Mutating a nanobody against ZapA

The target is ZapA from a Poribacteria bacterium, a protein of the bacterial cell division machinery. Its sequence, which may cover only one domain, is: MDKKSIKVEIYGAQYTLRASDEDEMKVRKVAQLVDRIMKEIKSRTGYDSPANLAILAALNIADQLYDSQEQFEKIARRLIDNLDRVLTTTS

The starting binder is a nanobody of 117 residues: DVQLVESGGGVVQPGGSLRLSCVASGYSLSIMSMGWYRQAPGKEREKVAHIYYFDGTDYADSAKGRFTISRDESKNTVYLQMNSLRPEDTAAYYCRAGFRFLRLDYWGQGTLVTVSS

Here is the predicted structure of the unmutated complex.
């Protein structure tokens, strides 16, 4: 599928992003999340700078990403252990 | 301004199930780091489960395969489905909501789960 231009609104500003048809809903969900986080930070802090709000949103997203890495590492270890068990029992 | 109220605790036999609910009032929990913790008598409070953006989940080893965290944004509620309960699951269970970089950290009052041996 060819890429197309998708318009999203984040904190009152419009951005044009490129995405395939497959990724359009993901891109819209990601933009919506950033918009929601920025608005919630504004609501709780009263900060007026969109740049500061975006930085805080990015920090929160990055923090949750690092926290979720423990889940990924546990899954990867379990897959490696299963492969070792299979190889051991067949040799 | 954010209040978390847990419910669904009680007394259950080993092998039984319970569903805990954490209802938030005030603001939406959809942007917060959300999780369930528990504290048994004489022990430190420990993580049980966390839920992240886009419903990514993480579980303590003791809970994996038996407990499921989920949320319903329309009800501003986080759930913990607890199956195959064991006596060592006996504890006060707490809901937590946080946003580290704004130094926001909210805890519910807890709901007691007792699994009789």
């Amino acid at each position: 599928m060819d890429k197309k231009s998708i318009k999203v609104e984040i904190y009152g500003a419009q951005y044009t992003l490129r995405a395939s048809d497959e990724d359009e809903m993901k891109v819209r969900k990601v933009a919506q999340l950033v918009d929601r986080i920025m608005k919630e930070i504004k609501s709780r802090t009263g900060y007026d700078s969109p740049a500061n709000l975006a930085i805080l949103a990015a920090l929160n997203i990055a923090d949750q990403l690092y926290d979720s890495q423990e889940q990924f590492e546990k899954i990867a270890r379990r897959l490696i252990d299963n492969l070792d068990r299979v190889l051991t029992t067949t040799s | 301004d954010v209040q978390l109220v847990e419910s669904g605790g009680g007394v259950v036999q080993p092998g039984g199930s319970l569903r805990l609910s954490c209802v938030a009032s005030g603001y939406s929990l959809s942007i917060m780091s959300m999780g369930w913790y528990r504290q048994a008598p004489g022990k430190e409070r420990e993580k049980v489960a966390h839920i992240y953006y886009f419903d990514g989940t993480d579980y303590a080893d003791s809970a994996k395969g038996r407990f499921t965290i989920s949320r319903d944004e329309s009800k501003n509620t986080v759930y913990l489905q607890m199956n195959s309960l064991r006596p060592e699951d006996t504890a006060a269970y707490y809901c937590r909501a946080g946003f580290r970089f704004l130094r926001l950290d909210y805890w519910g009052q807890g709901t007691l789960v007792t699994v009789s041996s």

The site on the target is helical. It mixes hydrophobic residues (L33, I37, I41, L56, L59, I61) with basic ones (R36, R44), acidic ones (E40, D63, D67) and neutral amides (N60, Q64, Q71). The nanobody meets it mainly with its loops CDR1, CDR2 and CDR3.

Every structure and every effect on binding here comes from computer modelling, not from measurement. Residues are numbered sequentially along each chain, with no antibody numbering scheme. Each variant is made from and compared with the baseline, the best design up to that point.

What does F to M at position 99 do? This CDR3 phenylalanine rests against the target's I41 and N60.

Prediction: The mutation is neutral. Methionine keeps the contact with N60 and gives up I41, so an aromatic ring seems unnecessary here. The starting design remains the baseline.

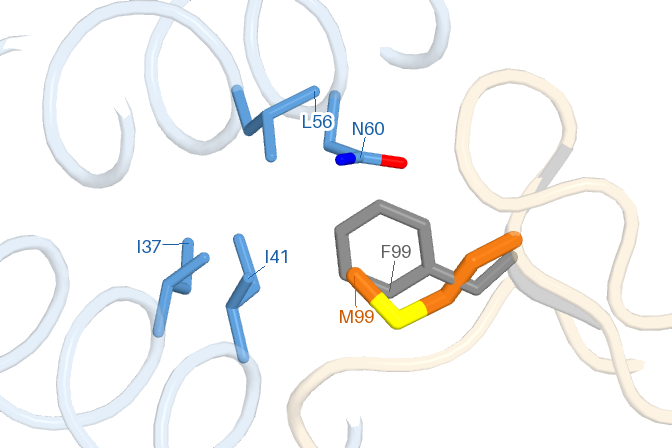
F to M at position 99 near target I37, I41, L56 and N60, with the old side chain gray, the new one orange and target residues blue. Throughout, dashed lines are the polar contacts of just the one model drawn; the text goes by what most predictions agree on, which may be fewer bonds.

How does CDR1 respond to S to D at position 28 with I to V at position 31? The serine only grazes the target's E40 and R44, while the isoleucine lies against its R36, I37 and E40.

Prediction: The variant is level with the baseline and is not kept. Aspartate forms a salt bridge with target R36, and valine retains isoleucine's partners while adding a backbone hydrogen bond to target N60. Binder Y27 loses its packing on target R44, among other shifts, so gains and losses may cancel.

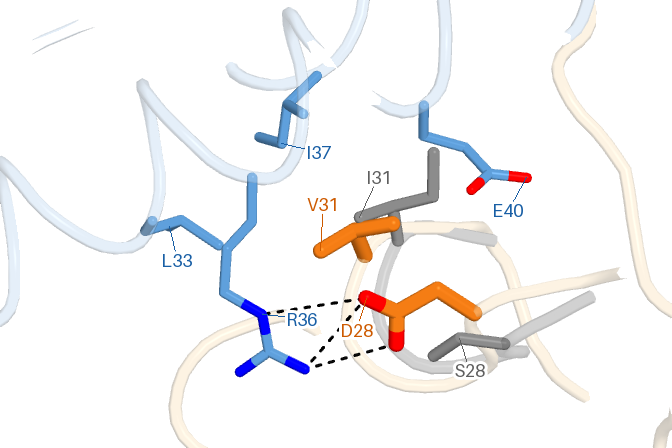
S to D at position 28 and I to V at position 31, with target L33, R36, I37 and E40.

What about I to V at position 31 alone, shortening the side chain that meets target R36, I37 and E40?

Prediction: The score is essentially unmoved, and the baseline stands. Valine reaches the same residues, suggesting that isoleucine's extra carbon contributes little.

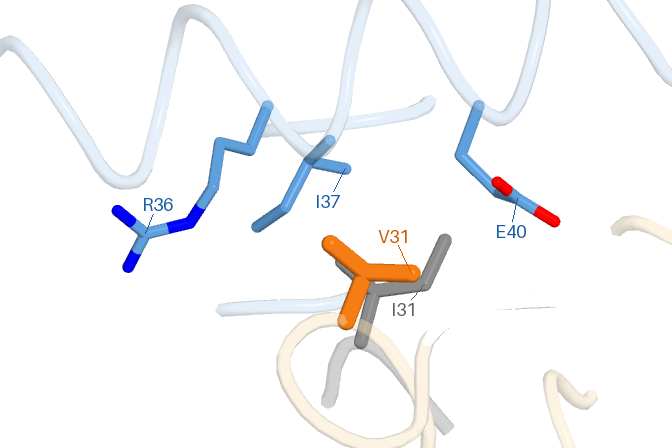
I to V at position 31, with target R36, I37 and E40.

What follows from S to A at position 33 and Y to I at position 53? The CDR1 serine brushes target Q64. The CDR2 tyrosine sits against target L33, I37, I61 and Q64, hydrogen bonding to N60 and, through its backbone, to Q64.

Prediction: The pair is neutral and is set aside. Alanine now packs against Q64. Isoleucine loses I37 and the bond to N60 but keeps the rest, so another hydrophobic side chain can apparently serve on this largely nonpolar patch.

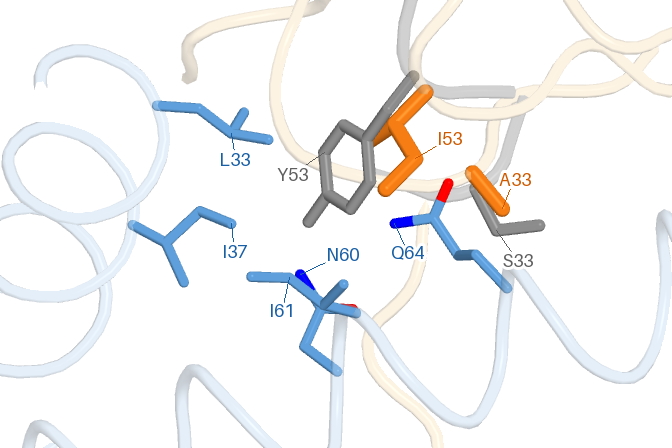
S to A at position 33 and Y to I at position 53, with target L33, I37, N60, I61 and Q64.

How does F to P at position 101 fare? The CDR3 phenylalanine contacts target L59 and D63.

Prediction: It makes no appreciable difference and is not adopted. Proline still meets L59 and exchanges D63 for N60, so a compact nonpolar residue appears sufficient.

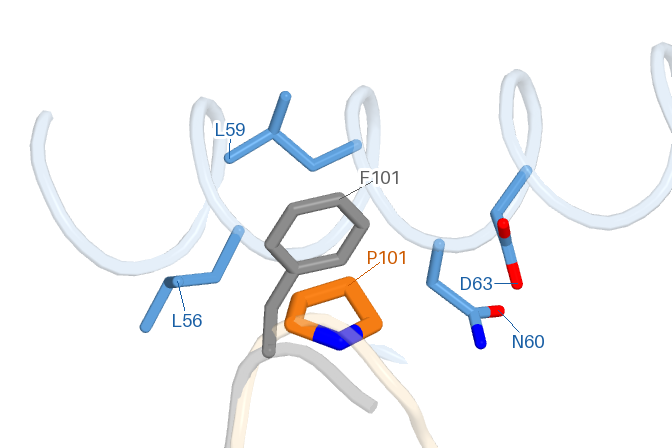
F to P at position 101, with target L56, L59, N60 and D63.

What happens with S to H at position 33 and Y to Q at position 53? The serine lies at the edge of target Q64, and the tyrosine covers the patch of L33, I37 and I61.

Prediction: The variant is inferior by the score and is dropped. It has no reliable docked arrangement, so its contacts cannot be read. Histidine may crowd Q64, or polar glutamine may suit the hydrophobic patch poorly.

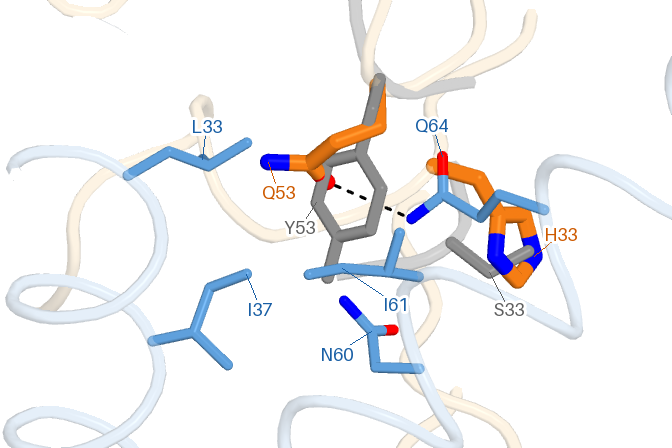
S to H at position 33 and Y to Q at position 53, with target L33, I37, N60, I61 and Q64.

What is the joint effect of Y to F at position 27, S to A at position 33, D to N at position 58 and F to M at position 99? In that order, the old residues lean on target R44, skim Q64, contact Q71, and rest on I41 and N60.

Prediction: The combination is beneficial and becomes the baseline. Binder A33 packs against target Q64 and M99 against N60, while F27 and N58 make only glancing contact. Binder Y106 gains a hydrogen bond to target R44. Removing a negative charge near the target's D67 and E70 could help, but no single mutation can be credited.

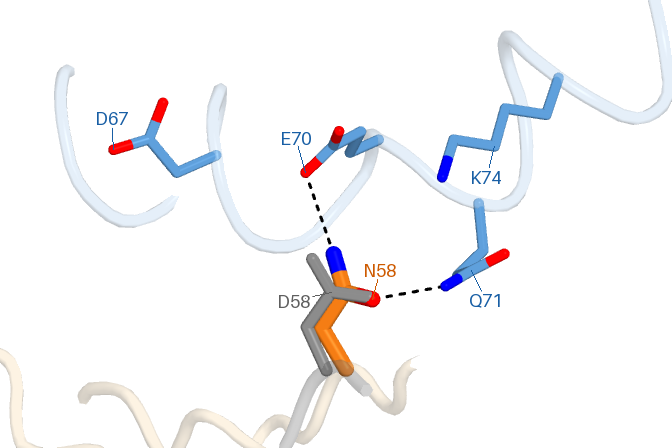
D to N at position 58, with target D67, E70, Q71 and K74.

On this baseline, what comes of I to V at position 31 with Y to V at position 59? The isoleucine still meets target R36, I37 and E40, and the CDR2 tyrosine just reaches target Q71.

Prediction: The score is about the same, so neither is retained. Binder V31 preserves its partners and V59 has no consistent contact, which suggests the tyrosine is peripheral.

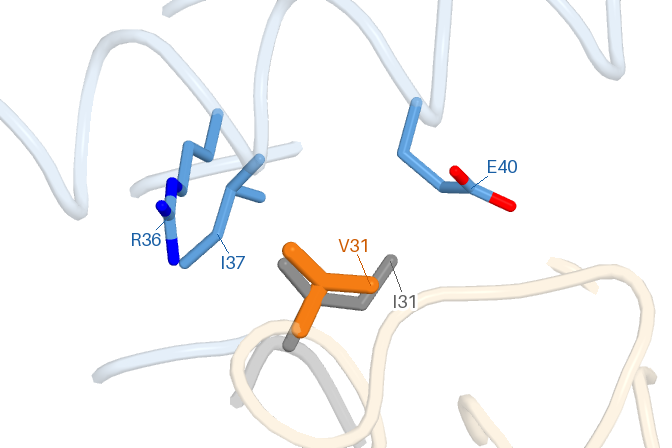
I to V at position 31, with target R36, I37 and E40.

How do F to I at position 27 and S to P at position 30 compare? The phenylalanine lightly touches target E40 and R44, and the serine hydrogen bonds to target R36.

Prediction: They are neutral together, leaving the baseline in place. Isoleucine stays marginal and proline packs against R36. Binder S28 picks up a hydrogen bond to that arginine, perhaps replacing the one lost.

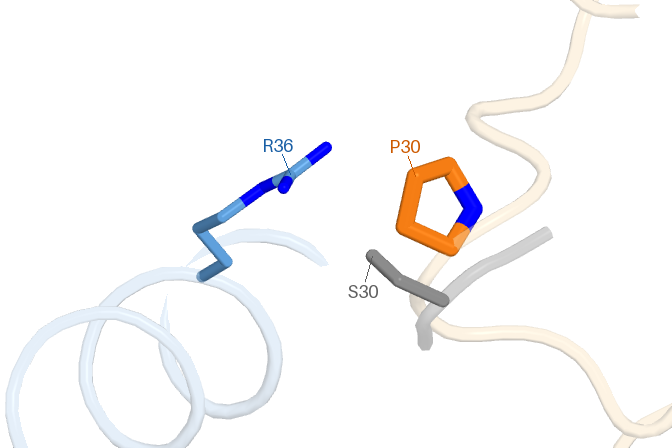
S to P at position 30, with target R36.

What results from A to R at position 33 and Y to K at position 53? The alanine sits against target Q64, and the tyrosine against L33, I37, I61 and Q64.

Prediction: The pair is deleterious and is discarded. No trustworthy pose emerges. As with histidine and glutamine, the likely trouble is bulk at binder position 33, polarity at position 53, or both.

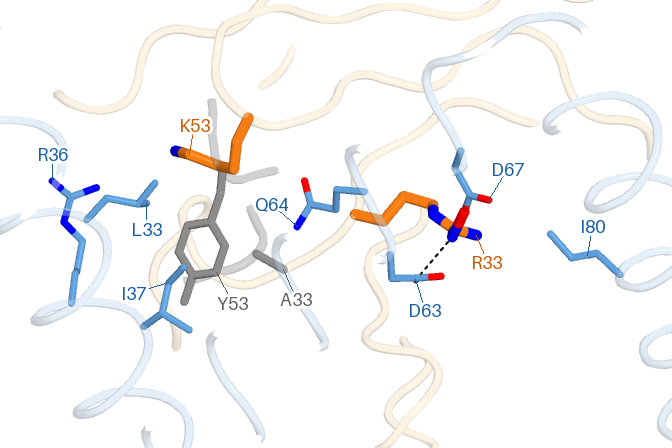
A to R at position 33 and Y to K at position 53, with target residues including L33, I37, D63, Q64 and D67.

What does F to T at position 27 do, where the ring makes only slight contact with target E40 and R44?

Prediction: The variant ties with the baseline and is not taken forward. Threonine hydrogen bonds to both residues, but such bonds may merely replace those these charged groups make with water.

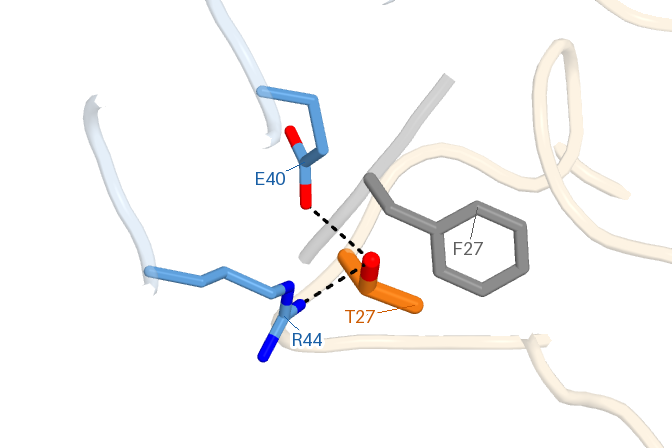
F to T at position 27, with target E40 and R44.

What about I to V at position 31 with M to Y at position 32? The isoleucine contacts target R36, I37 and E40, while the methionine scarcely reaches target R44 and Q64.

Prediction: This variant is superior by the score, and both mutations enter the baseline. Valine holds the same partners. Tyrosine lies against E40 and hydrogen bonds to it, a good match between a hydroxyl and a carboxylate. Since earlier variants with the valine are neutral, tyrosine is the likelier cause, though it is not tested alone.

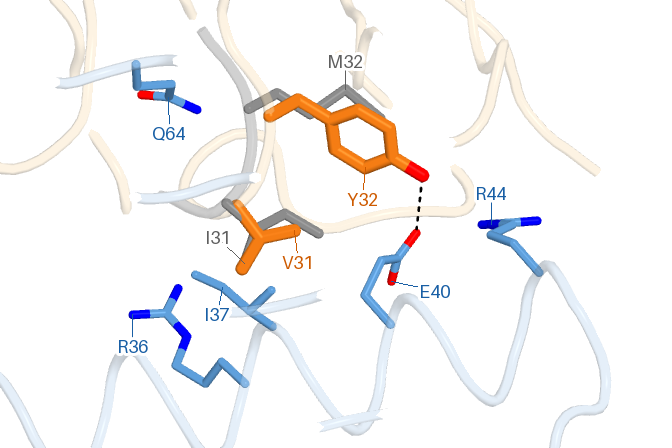
I to V at position 31 and M to Y at position 32, with target R36, I37, E40, R44 and Q64.

Where do S to G at position 30 and F to V at position 101 lead? The serine now only skims target L33 and R36, and the phenylalanine rests on target L59 and D63.

Prediction: The mutations are jointly beneficial and are carried forward. Glycine remains marginal, while valine packs against L59 and N60. Binder Y32 gains a hydrogen bond to target R44, and binder L102 trades target L56 for T45. Smaller residues may let the loops settle, but proline makes the same contacts at position 101 without a gain, so those contacts alone do not explain the result.

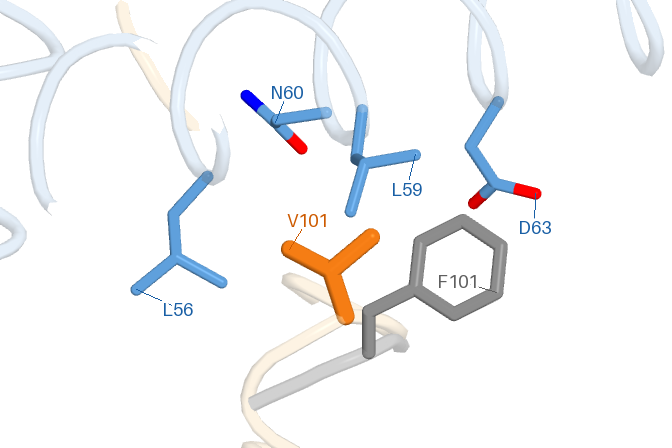
F to V at position 101, with target L56, L59, N60 and D63.

What is the effect of S to D at position 28 by itself? In the present baseline, the serine hydrogen bonds to target R36.

Prediction: Aspartate is superior by the score and joins the baseline. It forms a salt bridge with R36 and a backbone hydrogen bond to target E40. Binder V31 gains a backbone bond to target N60, although Y32 loses its bond to target R44. The salt bridge also appears in the earlier neutral variant, so its value probably depends on the mutations accumulated since.

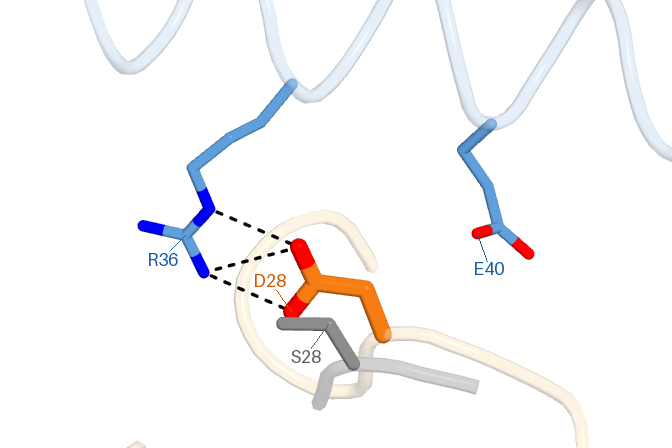
S to D at position 28, with target R36 and E40.

How does the design take N to L at position 58 and M to R at position 99? The asparagine hovers by target D67, E70 and Q71, and the methionine contacts target N60.

Prediction: The pair is strongly deleterious and is rejected. Leucine packs against E70 and Q71, and arginine still meets N60, but binder V31 loses its backbone bonds to target N60 and Q64, and L102 leaves target T45. A charge near the hydrophobic target I41 may unsettle the interface, though leucine could also be responsible.

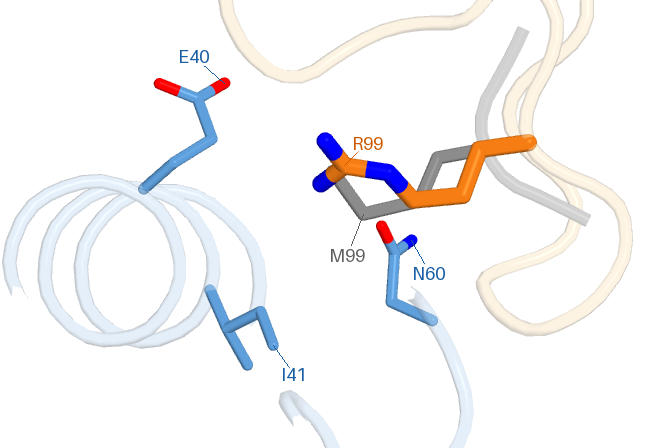
M to R at position 99, with target E40, I41 and N60.

What does G to W at position 98 do? This CDR3 glycine has no lasting contact with the target.

Prediction: The change is neutral, and the baseline is unaltered. Tryptophan finds no stable partner on the target either, so its bulk probably lies outside the interface.

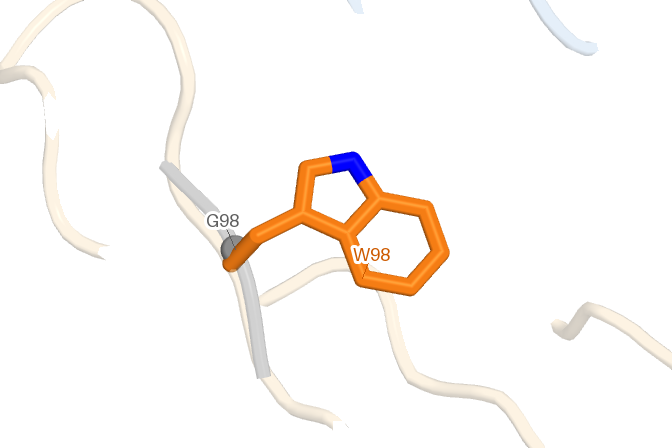
G to W at position 98, with no target residue near enough to be drawn.

The best design overall is the variant that adds D28 alone to its baseline. It also carries F27, G30, V31, Y32, A33, N58, M99 and V101. It is far superior to the start by the score, and its interface is modelled with confidence.

Its sequence is: DVQLVESGGGVVQPGGSLRLSCVASGFDLGVYAMGWYRQAPGKEREKVAHIYYFDGTNYADSAKGRFTISRDESKNTVYLQMNSLRPEDTAAYYCRAGMRVLRLDYWGQGTLVTVSS

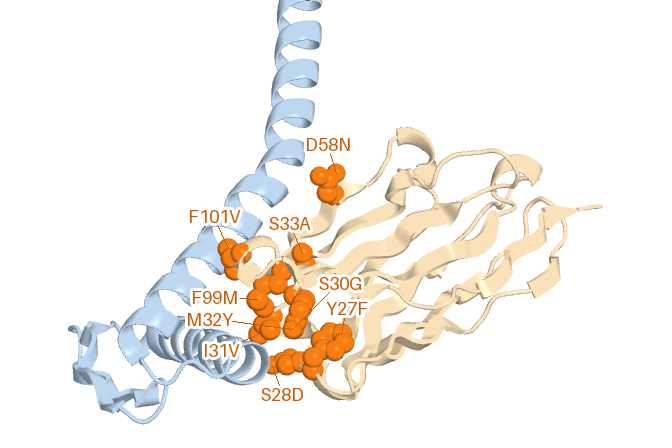
The final complex, with the target pale blue, the binder pale orange and side chains that differ from the start as orange spheres.

The predictions favor a binder that covers the target's hydrophobic patches and pairs with the charges around them. In CDR1, that means an aspartate at position 28 for target R36, a branched nonpolar residue at 31 against I37, a tyrosine at 32 for E40, and a small residue at 33 beside Q64. In CDR2, position 53 suits a hydrophobic side chain over target L33 and I61. In CDR3, the predictions favor nonpolar residues at 99 and 101, against target N60 and L59.

Other contacts persist without being tested by mutation. Binder R100 forms salt bridges with target D63 and D67, and binder E73 with target R36. Binder Y52 packs against target Q64, D67 and S68, and binder L102 against target I41.

The predictions disfavor a bulky residue at binder position 33 combined with a polar or charged one at 53, and especially arginine at 99 combined with leucine at 58. They show little to gain from added hydrogen bonds at position 27 or added bulk at 98.